The target was structural protein P5, or possibly one domain of it. The binding site combined several helices with neighbouring loops and was rich in basic side chains. The binder was a nanobody, numbered here sequentially along its chain.

Target sequence: MEATRGIRNNNPGNIRHGDNWDGLAKVQPDPAFCLFKTPEYGIRAMARVLTNYQRRHGIKTVRGIITRWAPPKENDTAAYVDHVAQVVGVDPDEPLVVTEVLPRLIPVIIKHENGQMPYSDDQIATGIRMATT

Starting nanobody: QVQLAETGGGLVQPGGARTLSCAASESIDSFDFMGWYRQAPGKPRELVAEINTKGETNYGDSLKGRFTISRDNAANTVNLQMNNLAPEDTALYYCNAIFTDRGYDREYWGQGTQVTVSS

A model of the two together, with the target as the first chain:
Amino acid sequence: MEATRGIRNNNPGNIRHGDNWDGLAKVQPDPAFCLFKTPEYGIRAMARVLTNYQRRHGIKTVRGIITRWAPPKENDTAAYVDHVAQVVGVDPDEPLVVTEVLPRLIPVIIKHENGQMPYSDDQIATGIRMATT
Amino acid sequence: QVQLAETGGGLVQPGGARTLSCAASESIDSFDFMGWYRQAPGKPRELVAEINTKGETNYGDSLKGRFTISRDNAANTVNLQMNNLAPEDTALYYCNAIFTDRGYDREYWGQGTQVTVSS
Repeated sequence: MEATRGIRNNNPGNIRHGDNWDGLAKVQPDPAFCLFKTPEYGIRAMARVLTNYQRRHGIKTVRGIITRWAPPKENDTAAYVDHVAQVVGVDPDEPLVVTEVLPRLIPVIIKHENGQMPYSDDQIATGIRMATT
Repeated sequence: QVQLAETGGGLVQPGGARTLSCAASESIDSFDFMGWYRQAPGKPRELVAEINTKGETNYGDSLKGRFTISRDNAANTVNLQMNNLAPEDTALYYCNAIFTDRGYDREYWGQGTQVTVSS
């Protein structure tokens, strides 16, 4: 399968420029999206963003998380919410602890953003651990 | 420079009602979310209500039914109708606007307007 823009950028969440993330490559050739040195750094950034939705804004549900991640102004947010809730195995409006569901949440977001999830469980786990250190 | 200006605060009797209004220096349609947060003395800031560009709303757990958030595109304001106010609703109320895109958040905050419910 041909690598998408997010996969080529080691940025499977398609995180946009603006913050000074750990693990950004020295050269940033993509004008819209960050280039990370490794996929684990890109996954780390996703984990940090998703955790901060709960920590900073009290967002507790898949609907809340995905609506912040992919707001309806630019996205088919309703379809995205349904897809993530189905894969994570929760009602979209059921309260959850984001850090507990990251191992299920991040892969489904990556699949949705890129049409593929090419990373191993170890790469996902590593990126998540890096977000807590 | 985005500026948010809150109005409508003040002293209110228990059981009373009040409407807060937030005027934005840019079109309210330019943000993904606008909303209201509040902070009582000694407590963390908490979500009161938020609304997105499609009119979808989210309320703090104890506030649904008493508080209603709405958009007024003609006035370029986001409004919070508060009913059946109690002393525990006493707080500094902040308007908030968020642009978010692919995990990037840009947040803007007003200076806050005090709502005081007499005990």

All structures and effects on binding were predicted by a computational model, and none was measured. Each mutant was built on and compared with the template, the best design up to that point. Residues belong to the nanobody unless marked as the target's.

The first swap, D101→H, replaced a CDR3 aspartate that packed against target R16 and formed a salt bridge with it. In summary, the prediction was a large setback. The mutant could not be placed reliably on the target, probably because histidine lacks the negative charge that paired with the arginine.

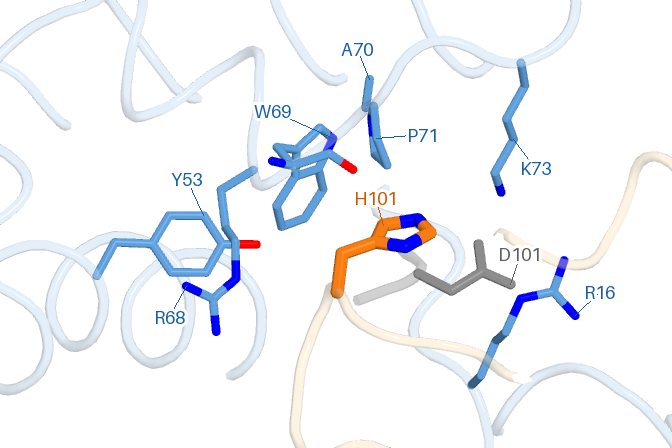
D101→H near target R16, W69 and P71, with the old side chain in gray, the new one in orange and target residues in blue. In every panel, a dashed line is a polar contact in that particular model; the discussion ignores those that don't recur across predictions.

F31→L in CDR1 was combined with K54→Y in CDR2. F31 had grazed target K73, and K54 had rested on target P72. Here the pair sharply lowered predicted binding. No dependable complex emerged, and the old contacts did not reveal which swap was responsible.

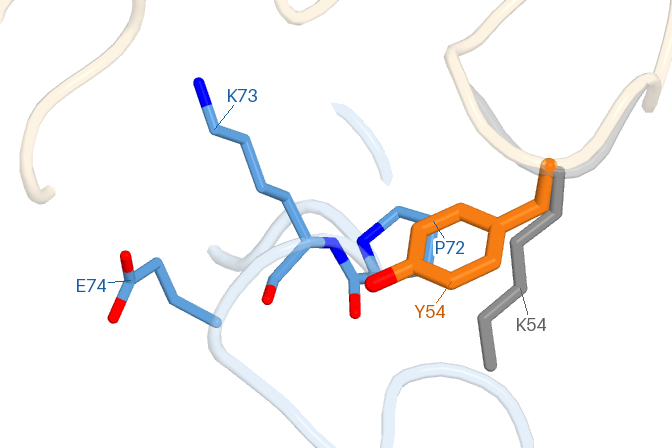
K54→Y laid onto the template's pose, beside target P72, K73 and E74.

G103→M and D105→F both lay in CDR3, where G103 had brushed target V49, Y53 and W69, and D105 target H57 and R68. By the model's reckoning, this mutant was a far weaker binder than the template. Its placement was uncertain, and the added bulk at either position may have crowded the loop.

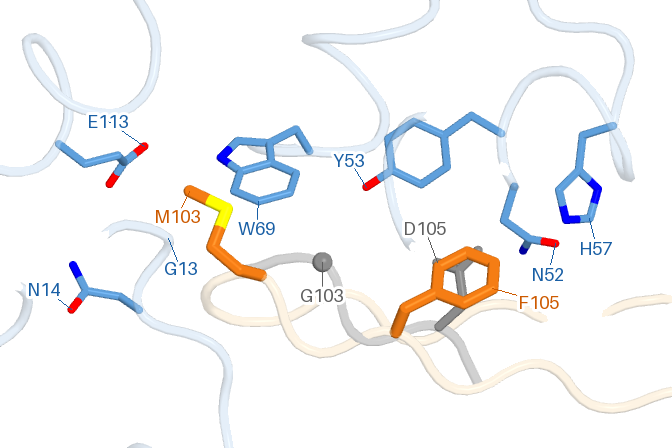
G103→M and D105→F near target N14, Y53, H57 and W69.

D101→A removed the carboxylate that paired with target R16. In silico, the swap greatly reduced affinity and left no credible binding mode. Since small alanine fared like larger histidine, the lost charge seemed a better explanation than crowding.

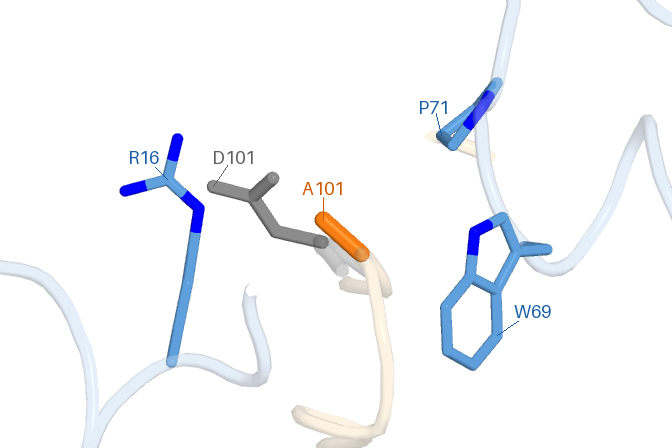
D101→A with target R16, W69 and P71.

The next mutant carried F33→D in CDR1 and D105→T in CDR3. F33 had packed against target T67 and R68, while D105 lay at the margin of target H57 and R68. The computed result was a major setback, with no settled pose. Losing the aromatic surface at 33 was a plausible cause, although the swaps were not separated.

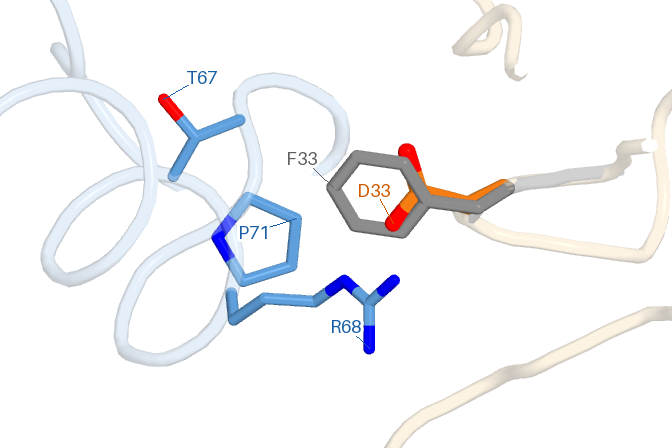
F33→D laid onto the template's pose, with target T67, R68 and P71.

T100→D and E107→D altered two CDR3 contacts. T100 had packed on target R68 and P71 and hydrogen-bonded to the R68 backbone. E107 had formed a salt bridge with target R56 and a hydrogen bond with target H57. Here the swaps lowered predicted binding, and the complex was poorly defined. A charge may have been unwelcome at 100, or the shorter acid at 107 may have fallen short of its partners.

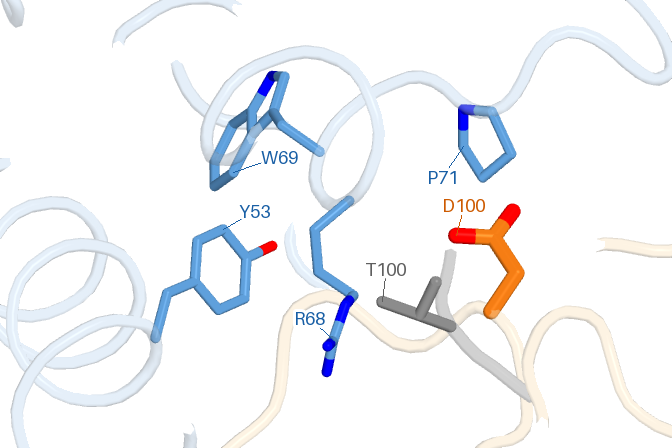
T100→D among target Y53, R68, W69 and P71.

S30→G in CDR1 accompanied I98→T in CDR3. The S30 backbone had hydrogen-bonded to target K73, and I98 had lightly touched target H57 and R68. The model rated this mutant a much weaker binder and could not position it with confidence. Glycine retains the backbone groups, so looser loops or lost hydrophobic support may have mattered more than that bond.

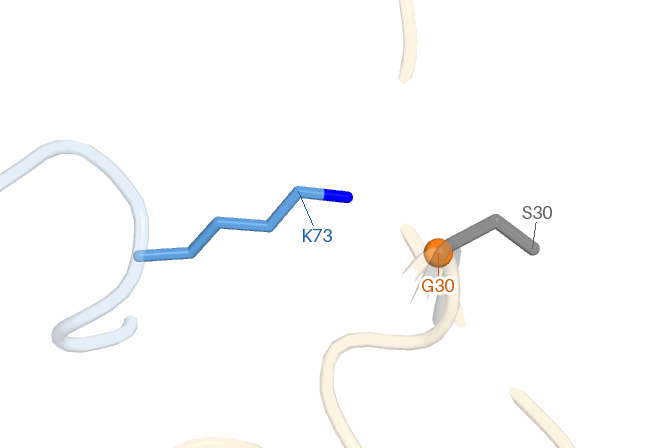
S30→G laid onto the template's pose, next to target K73.

T100→V exchanged a hydroxyl for a methyl on the residue that touched target P71 and hydrogen-bonded to the target R68 backbone. In silico, it raised affinity, and the mutant became the template. V100 kept only the P71 contact. F33 gained packing on that proline, and framework D61 on target K60. CDR3 residue R102 gained a hydrogen bond to the target G13 backbone while losing target N14 and N75. A nonpolar side chain of threonine's shape apparently suited the proline ring well enough to make the old hydrogen bond dispensable.

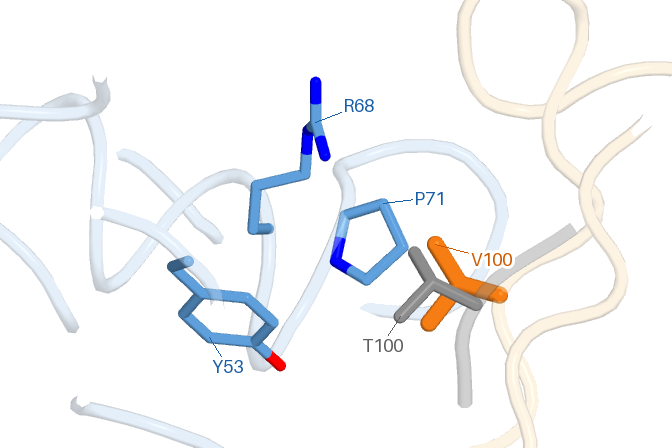
T100→V with target Y53, R68 and P71.

V100→D then put an acid in place of the valine resting on target P71. The prediction amounted to a large setback, without a trustworthy pose. Now tested alone, aspartate appeared ill suited to this spot, probably because shielding a charge from water against proline is costly.

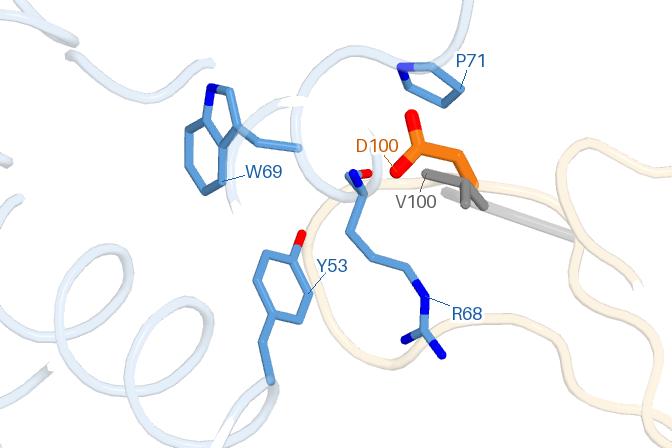
V100→D with target Y53, R68, W69 and P71.

E50→Y in CDR2 was paired with Y104→T in CDR3. E50 had formed a salt bridge with target R68, and Y104 had lain against target G18 and D19. Here modelled binding fell steeply, and no reliable arrangement was found. Removing the partner of R68 offered a likely reason, but the threonine could also have contributed.

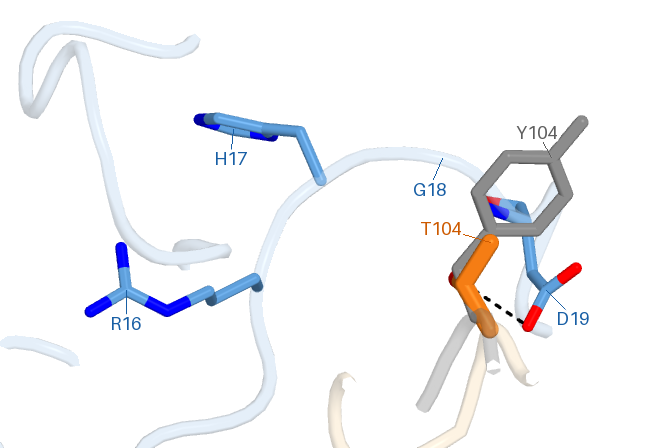
Y104→T beside target R16, H17, G18 and D19.

G103→I added a branched side chain where glycine had skimmed target I15, D19, W21 and V49. By the model's estimate, the mutant bound far more weakly than the template. Its pose was unresolved. Despite the hydrophobic neighbours, there may have been no room for a side chain, or the loop may have needed a backbone shape favoured by glycine.

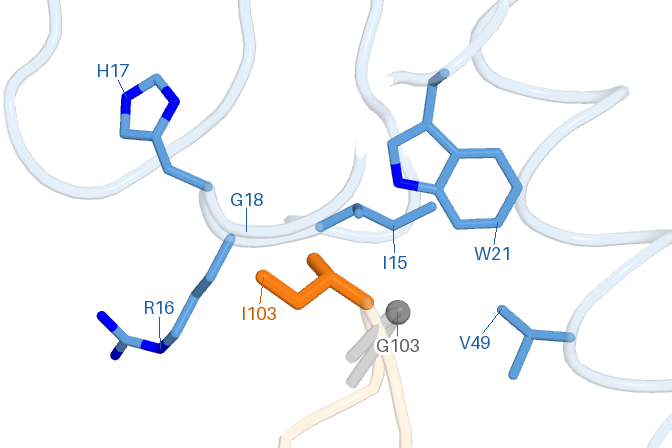
G103→I among target I15, R16, W21 and V49.

D101→E lengthened the acid paired with target R16, while Y104→R replaced the ring lying on target G18 and D19. In silico, the combination reduced affinity. R104 kept that packing and added a salt bridge to target D19. E101 still touched target R16 but lost its salt bridge, and D61 no longer packed on target K60. This suggested that length mattered as well as charge at 101, though neither swap was isolated.

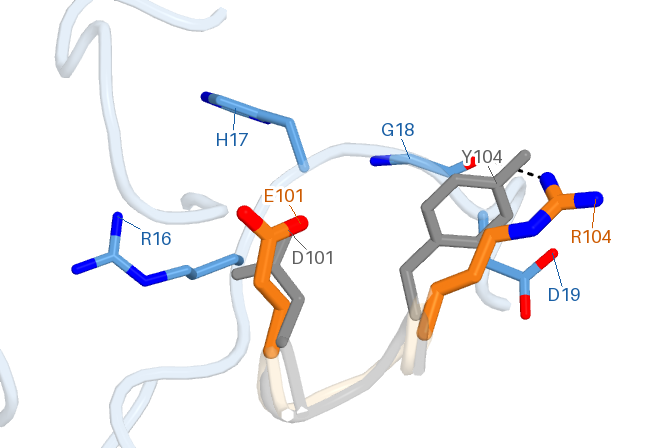
Y104→R and D101→E along target R16, H17, G18 and D19.

Y104→N put a small amide in place of the same ring on target G18 and D19. The predicted outcome was an improvement, and the swap was carried forward. N104 touched only target G18, while framework Y37 gained a hydrogen bond to target R68. A compact polar residue may have let CDR3 settle more comfortably against this target loop.

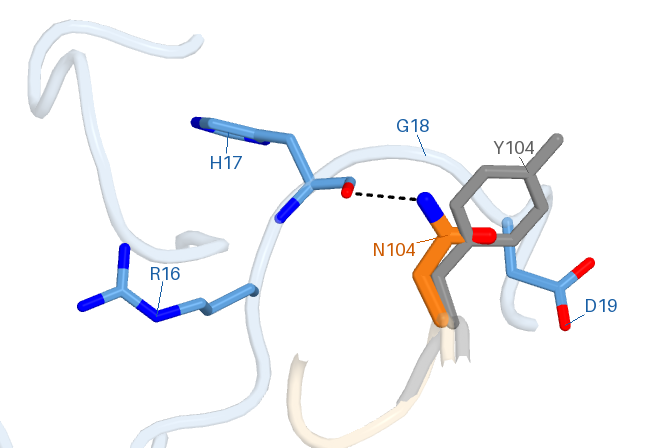
Y104→N beside target R16, H17, G18 and D19.

D29→S and F33→Y in CDR1 were combined with K54→Q in CDR2. D29 had grazed target K73, F33 had covered target T67, R68 and P71, and K54 had touched target P72. Here predicted binding rose, and all three entered the template. S29 made no stable contact, Y33 packed on target R68 alone, and Q54 stayed on target P72.

Nearby, D32 left target P71 and formed a salt bridge with target K73, while the S30–K73 and Y37–R68 hydrogen bonds to the target disappeared. The Y59 backbone gained a hydrogen bond to target K60. The new charge pair may have helped, but no single swap could be credited.

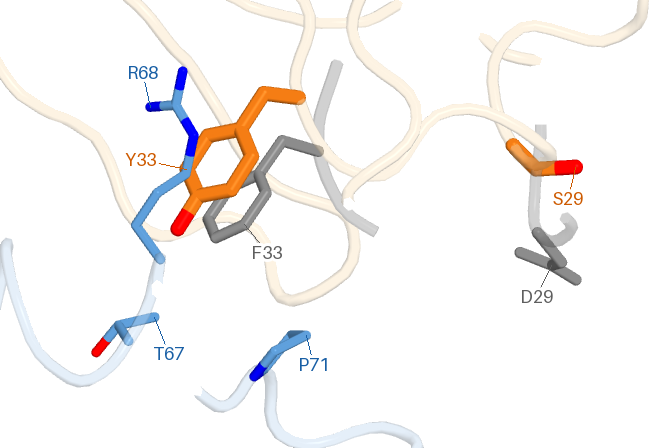
F33→Y and D29→S, with target T67, R68 and P71.

F31→Y changed a CDR1 residue that by then had no persistent target contact, and E56→A trimmed a CDR2 residue that brushed target T67. By the model's reckoning, the mutant was a stronger binder, and it became the template. Neither new side chain held a contact. However, framework L47 now packed on target H57, and N58 in CDR2 hydrogen-bonded to the target G58 backbone. The benefit therefore seemed indirect, perhaps a small shift in seating.

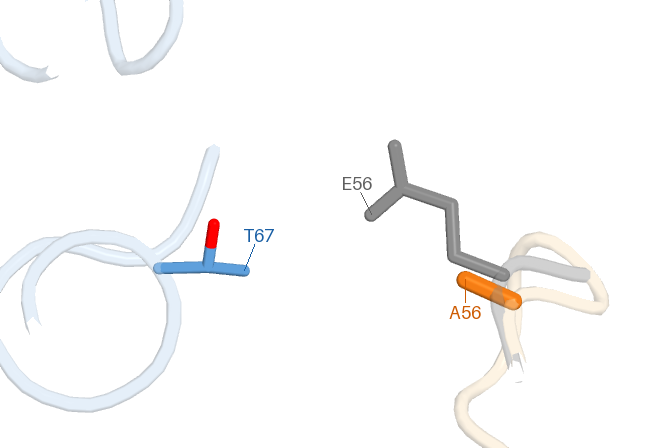
E56→A near target T67.

N96→L, I98→V and N104→Q all fell in CDR3. N96 had no lasting contact, and I98 lightly touched target H57 and R68. In this template, N104 packed on target H17 and G18 and hydrogen-bonded to the H17 backbone. In silico, affinity dropped greatly, and the complex became uncertain. The longer amide may have misplaced that bond, or the other swaps may have disturbed the base of the loop.

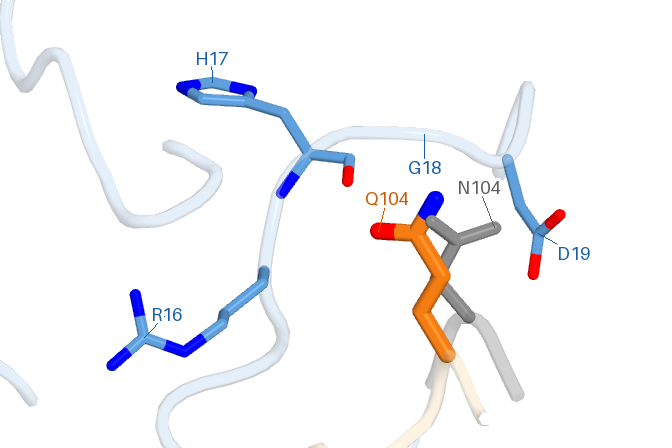
N104→Q beside target R16, H17, G18 and D19.

G103→L replaced the glycine lying close to target I15, D19, W21 and V49. The computed result was a severe setback, with no convincing pose. Leucine thus behaved like isoleucine and the methionine-containing mutant, consistent with a tight space or a need for glycine's flexibility.

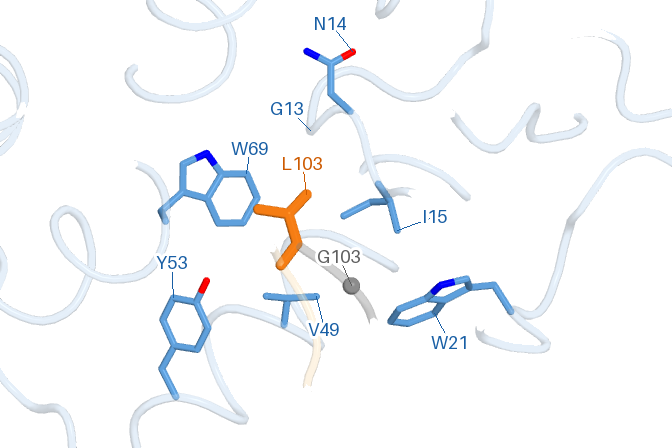
G103→L among target I15, W21, V49, Y53 and W69.

I98→H, D101→Q and N104→Y were combined in CDR3. I98 had bordered target H57 and R68, D101 had paired with target R16, and N104 had bonded to the target H17 backbone. Here predicted binding fell sharply, and the model found no secure placement. The mutant both neutralised 101 and restored the less favoured tyrosine at 104, either of which could have contributed, as could the histidine.

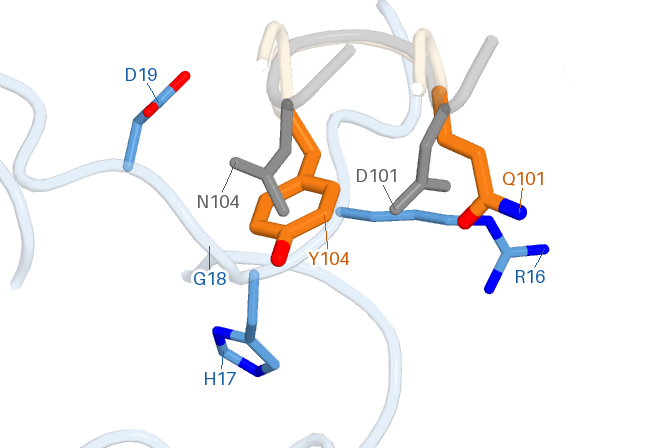
N104→Y and D101→Q along target R16, H17, G18 and D19.

The best design carried D29→S, F31→Y, F33→Y, K54→Q, E56→A, T100→V and Y104→N. It had a confidently modelled interface and was predicted to bind far better than the starting nanobody.

Final nanobody: QVQLAETGGGLVQPGGARTLSCAASESISSYDYMGWYRQAPGKPRELVAEINTQGATNYGDSLKGRFTISRDNAANTVNLQMNNLAPEDTALYYCNAIFVDRGNDREYWGQGTQVTVSS

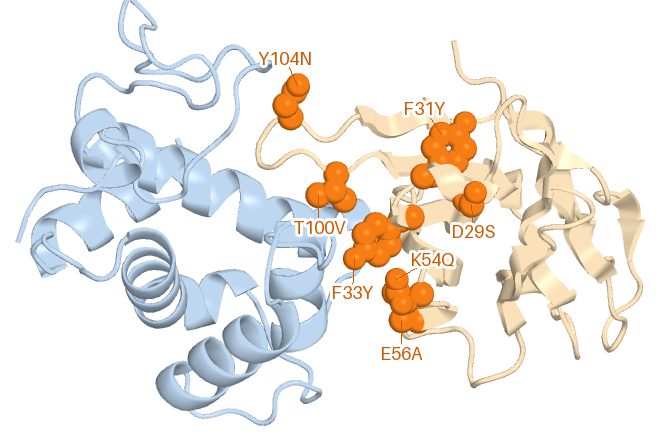
The final complex, with the target in pale blue, the binder in pale orange and side chains that differ from the start as orange spheres.

Overall, the predictions favoured acids placed against the target's basic residues. The best supported was aspartate at 101, facing target R16. E50, D32 and D61 paired with target R68, K73 and K60, respectively, although none was tested alone. CDR3 did best with nonpolar valine at 100 against target P71, glycine at 103, and a small amide at 104 against target H17 and G18. R102, which was never varied, paired with target E113 and hydrogen-bonded to the target backbone at G13, R16 and W69. An aromatic residue at 33 covered target R68, while Y37, L47 and E107 met target H57.

The predictions argued against removing the charge at 101, placing an acid at 100 or adding bulk at 103. Less directly, they also disfavoured lengthening the acid at 101 and replacing E50 or I98, changes seen only alongside other swaps.